Editing an antibody against a CheW-like domain

The antibody in this study covered a surface made mostly of strands, with a few helical turns and loops, where hydrophobic side chains lay among acidic and polar ones. That surface belonged to a CheW-like domain-containing protein from Methylococcales. All structures and effects on binding were computed, and none has been tested experimentally.

Target sequence: MHANPVDNMELPDSFAVLIFAGLQLLIPQNDIFSLEPTIDMTPAALSIGGVGQLQQSNQAYALYALSAELTLLNSCPESYRIAVLMKNVNPVYGVLCEQIDTIKRDQLSIHPVPAAMRRENSPLLALALVGEEVRYISSANALSRLLSH

Starting antibody Fv: VH: EVQLQESGPSLVKPSQTLSLTCSVTGDSITSNRWSWIRKFPGNKLEYMGYIYPNGRTYYHPSLKSRISITRDTSKNQHYLQLSSVTTEDTATYYCANFNLDYWGEGTLVTVSA VL: DIVLTQSPATLSVTPGDSVSLSCRASQSVLSLLHWYQQKSHESPRLLIKYASELASGIPSRFSGSGSGTDFTLSINSVETEDFGMYFCQQHAFRPYTFGGGTKLEIK

HC and LC denote the antibody's heavy and light chains, and residues are numbered sequentially along each chain. In the starting model, the HC faced target E36, D40, Q56 and N58, while the LC covered the stretch from target Q29 to D40 and reached S14, K87 and I100. Each step made one edit to the baseline, the best design up to that point.

The first step, LC Y96->L in CDR-L3, was predicted to be deleterious. The tyrosine had only grazed target L35 and E36, and leucine made no lasting contact with the target. So little was lost that the contacts hardly explained the result, though the ring may have supported neighboring loops.

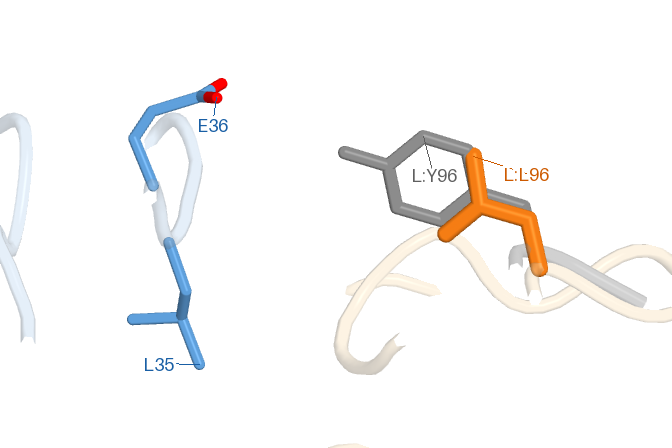
LC Y96->L near target L35 and E36, with the old side chain in gray, the new one in orange and target residues in blue. Only one of the repeated predictions is pictured each time, with dashes for its possible hydrogen bonds; the text goes by what most predictions agree on, which may be fewer bonds.

HC F98->Y, in CDR-H3, scored below the baseline. Like phenylalanine, tyrosine rested against target Q56, and its hydroxyl added a hydrogen bond to target E36. HC S31 also gained one to target N58. The extra bonds did not account for the decline, but burying a hydroxyl costs it its contact with water, which may have outweighed them.

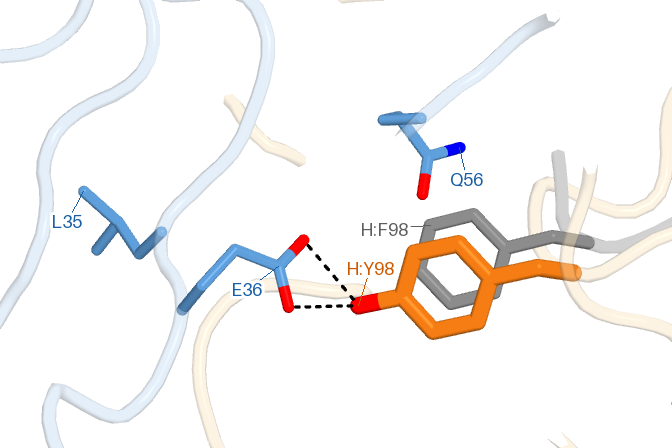
HC F98->Y with target L35, E36 and Q56.

With LC Y96->W, predicted affinity decreased. Tryptophan brushed target E36 but no longer reached L35. Since both an aliphatic side chain and a larger ring fell short, tyrosine's particular shape or its hydroxyl probably suited this position.

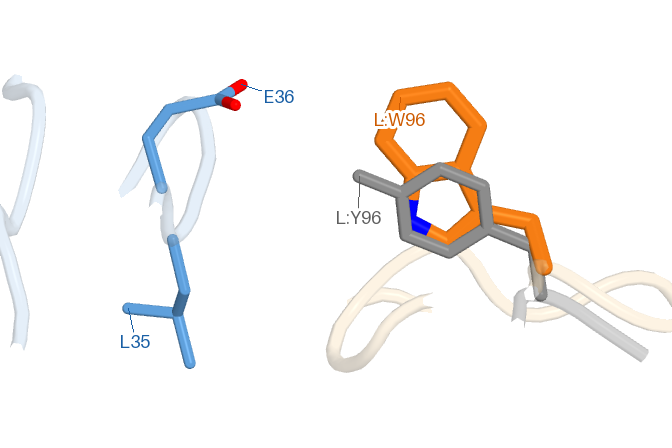
LC Y96->W beside target L35 and E36.

LC L30->H, in CDR-L1, was predicted to be neutral, and the baseline kept its leucine. Leucine had lain against target Q29 and L35, whereas histidine settled on target I100 and D101 and hydrogen-bonded to T102. LC S28 gained a bond to target T102 as well. One set of contacts had apparently been traded for another of similar worth.

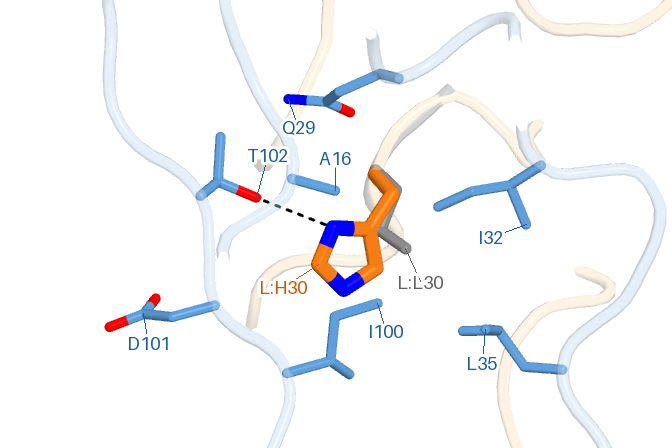
LC L30->H among target Q29, L35, I100, D101 and T102.

HC Y52->D, in CDR-H2, scored level with the baseline and was not adopted. Tyrosine had leaned on target D40 and hydrogen-bonded to it. Aspartate held no contact, and the salt bridge from HC R56 to target D40 disappeared too. That these losses cost so little suggested that neither residue was contributing much through D40.

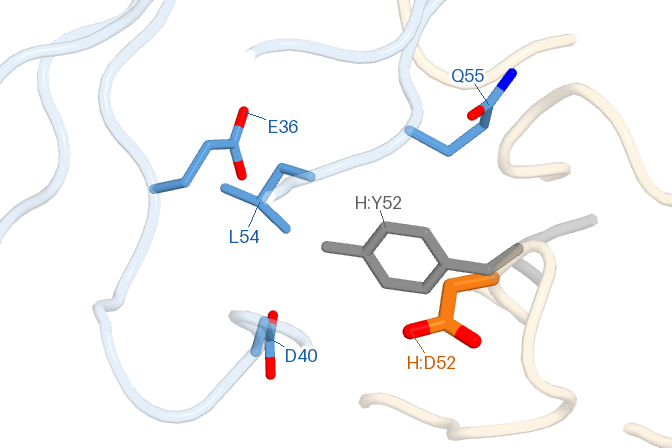
HC Y52->D near target E36, D40 and L54.

The predicted effect of LC R94->K, in CDR-L3, was strongly negative. Arginine had stretched along target P37 and formed a salt bridge with target D40. Lysine preserved the bridge but lost the proline contact. Positive charge alone therefore seemed insufficient, and arginine's reach and flat guanidinium group probably mattered too.

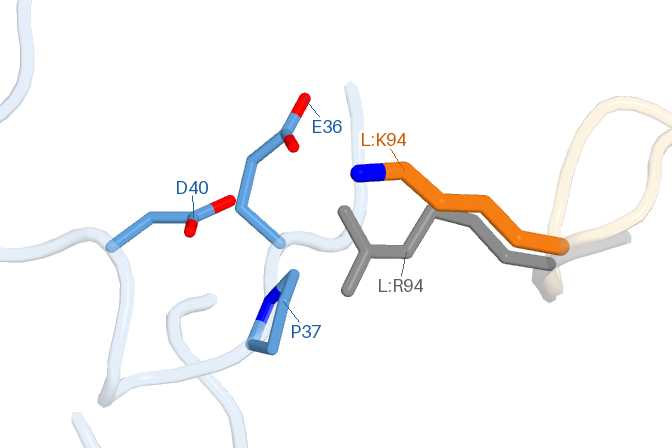
LC R94->K with target E36, P37 and D40.

LC R94->Y was expected to reduce affinity sharply. Aromatic rings often stack well on proline, but this one found no stable contact with target P37, and it had no charge to pair with target D40. Both of arginine's interactions were gone.

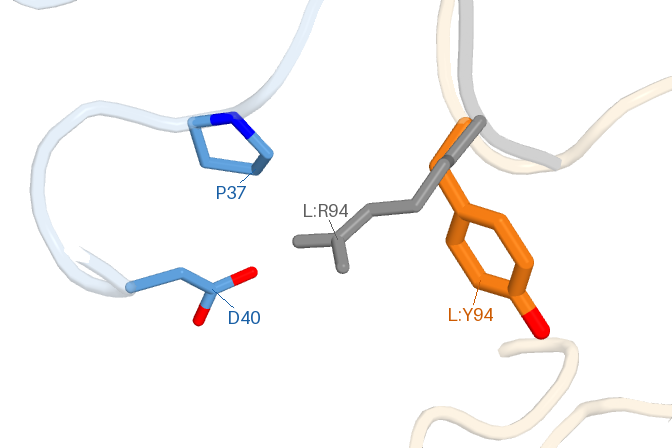
LC R94->Y beside target P37 and D40.

LC R94->Q scored below the baseline. Glutamine can donate hydrogen bonds, but it is shorter than arginine and uncharged, and it engaged neither target P37 nor D40. The contacts left unexplained why the penalty was milder than for lysine, which had kept the salt bridge.

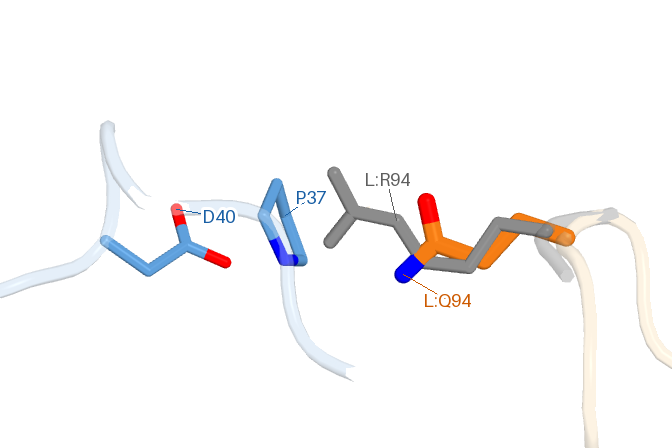
LC R94->Q beside target P37 and D40.

For LC L30->S, predicted affinity decreased. Serine replaced leucine's packing against target Q29 and L35 with a hydrogen bond to Q29. LC S28 gained a bond to target T102 and LC S31 one to the backbone of target Q29, while HC Y52 stopped resting on target D40. The new bonds apparently could not make up for the missing bulk.

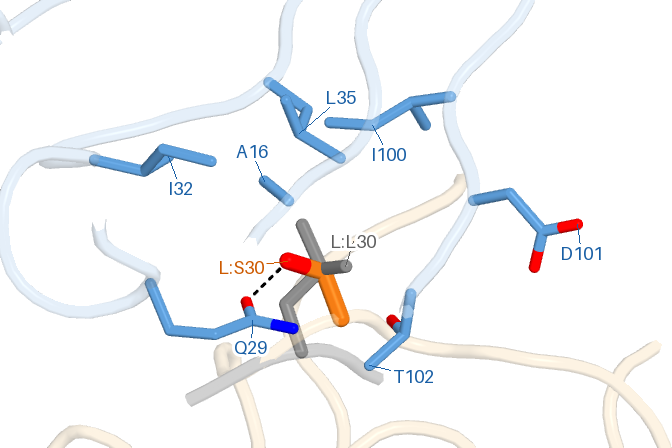
LC L30->S among target Q29, L35, I100 and T102.

HC S31->T, in CDR-H1, left predicted affinity about the same and was not kept. Both residues sat against target N58 and shared a backbone-to-backbone hydrogen bond with it. Such a bond does not involve the side chain, which likely explained why the added methyl group made no difference.

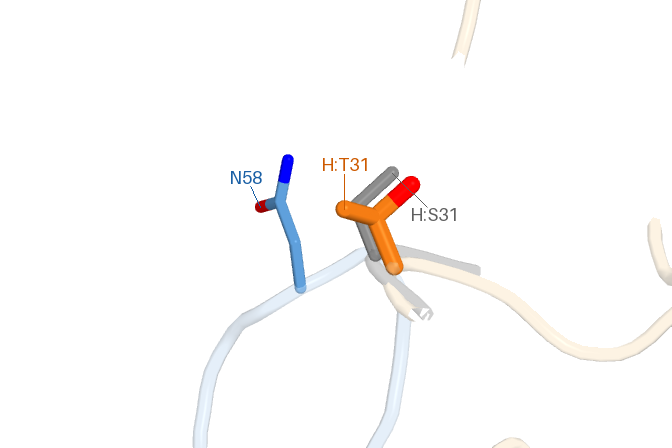
HC S31->T next to target N58.

HC R56->M, in CDR-H2, was predicted to be beneficial and became part of the baseline. Arginine's salt bridge to target D40 gave way to methionine lying against the same residue, and HC Y52 gained contact with target L54. Because LC R94 already paired with target D40, a second positive charge may have added less than a flexible nonpolar side chain could.

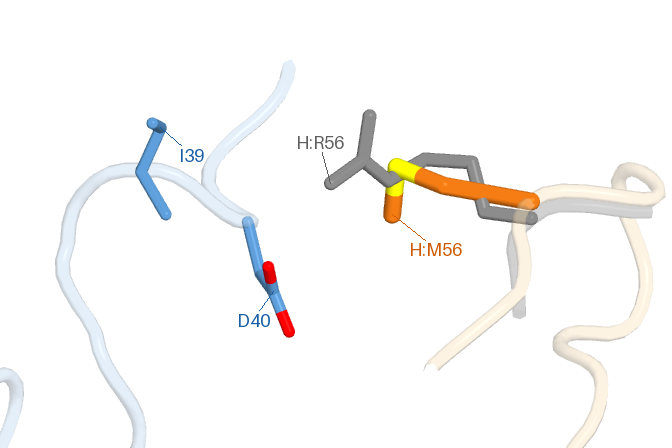
HC R56->M with target I39 and D40.

Made on this new baseline, LC L30->S was predicted to be strongly deleterious. The leucine now nestled against target A16, I100 and T102. With serine, the antibody could not be placed on the target with confidence, so no new contacts could be read. A small polar residue presumably left this largely nonpolar patch unfilled.

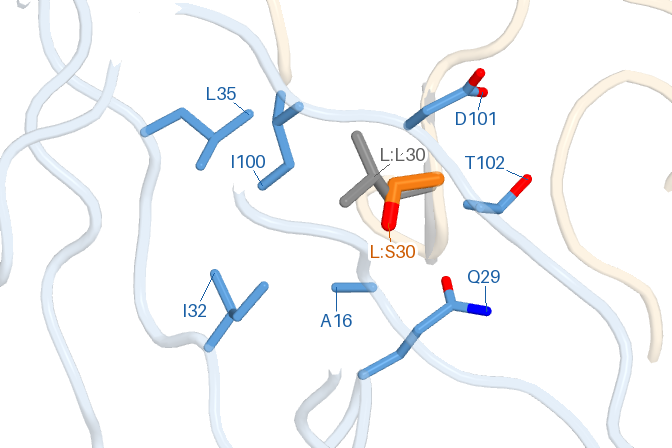
LC L30->S laid onto the earlier design's pose, near target A16, I100 and T102.

LC Y50->T, in CDR-L2, scored far below the baseline. Tyrosine had covered target F33 and K87 and hydrogen-bonded to the F33 backbone. Threonine still touched F33 and formed hydrogen bonds with K87, but the bond to F33 was gone. Across the interface, HC S31 lost its backbone bond to target N58 and HC Y52 left target L54, hinting that the long aromatic side chain had helped seat the whole antibody.

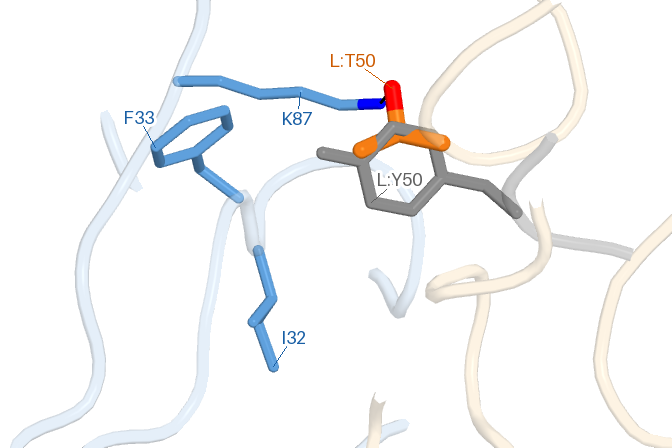
LC Y50->T with target I32, F33 and K87.

LC L30->E was expected to reduce affinity greatly. The model gave no reliable placement for this variant, so any explanation was tentative. Glutamate would have put a charge where leucine met target A16, I100 and T102, close to the like charge of target D101.

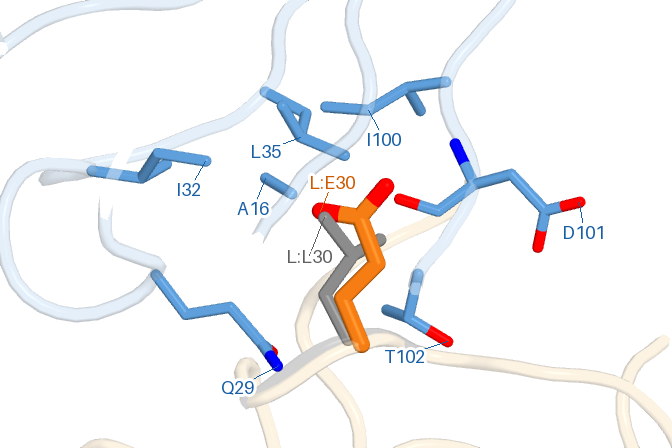
LC L30->E laid onto the earlier design's pose, near target A16, I100, D101 and T102.

With LC L30->I, predicted affinity increased, and the edit joined the baseline. Where leucine had touched target A16, I100 and T102, isoleucine sat against I100 and D101. LC S28 gained a hydrogen bond to target T102, while LC S31 lost its bonds to target Q29. The S28 bond had also appeared with histidine and serine, so it was unlikely to explain the gain alone. More plausibly, isoleucine kept the nonpolar bulk in a shape that fitted this strand better.

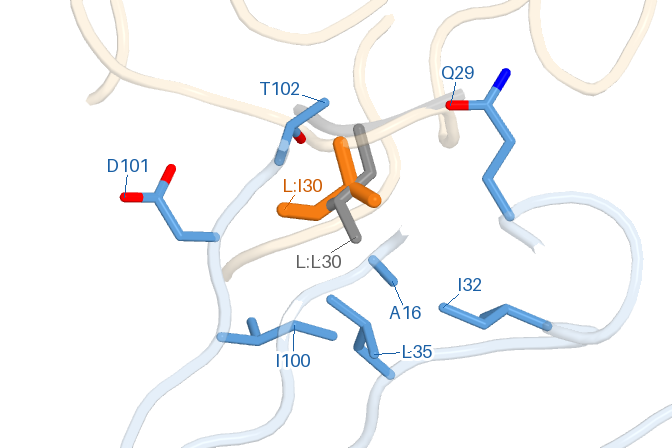
LC L30->I among target A16, I100, D101 and T102.

LC R94->A had a strongly negative predicted effect. Alanine's methyl group made no persistent contact with the target, giving up both the packing on target P37 and the salt bridge to target D40. As with the other replacements here, the result suggested a need for arginine's charge and shape together.

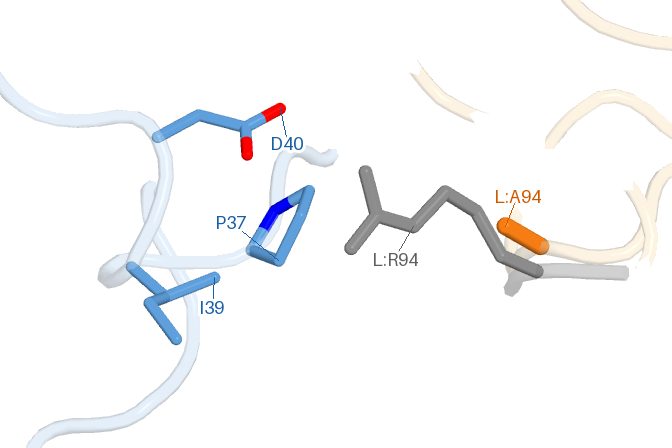
LC R94->A near target P37, I39 and D40.

The best design carried HC R56->M and LC L30->I. It scored far above the starting antibody, and its interface was predicted with confidence.

Final antibody Fv: VH: EVQLQESGPSLVKPSQTLSLTCSVTGDSITSNRWSWIRKFPGNKLEYMGYIYPNGMTYYHPSLKSRISITRDTSKNQHYLQLSSVTTEDTATYYCANFNLDYWGEGTLVTVSA VL: DIVLTQSPATLSVTPGDSVSLSCRASQSVISLLHWYQQKSHESPRLLIKYASELASGIPSRFSGSGSGTDFTLSINSVETEDFGMYFCQQHAFRPYTFGGGTKLEIK

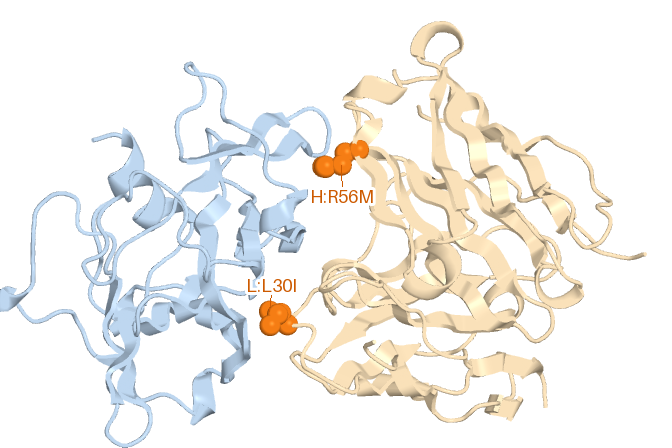
The final complex, with the target in pale blue, the antibody in pale orange and the side chains that differ from the start as orange spheres.

Against this target, the predictions favored arginine at LC 94, spanning target P37 and D40, and tyrosine at LC 50, covering target F33 and bonding to its backbone. Beside target I100, LC 30 did best with a bulky, uncharged side chain, isoleucine above all. Methionine was preferred to a second arginine at HC 56 next to target D40, as was phenylalanine to tyrosine at HC 98 against target Q56. LC 96 favored its tyrosine despite little direct contact, while HC 31 and HC 52 tolerated the replacements tried.

The final model also paired HC R33 with target E36 and LC E53 with target K87, placed LC L32 and F93 on target L35, and bonded HC Y50 to target D40, although no edit tested these positions. The predictions argued against substituting lysine or an uncharged residue at LC 94, shrinking LC 50, or putting a small or acidic side chain at LC 30. They also gave little reason to chase extra hydrogen bonds, which repeatedly appeared in designs that scored no better.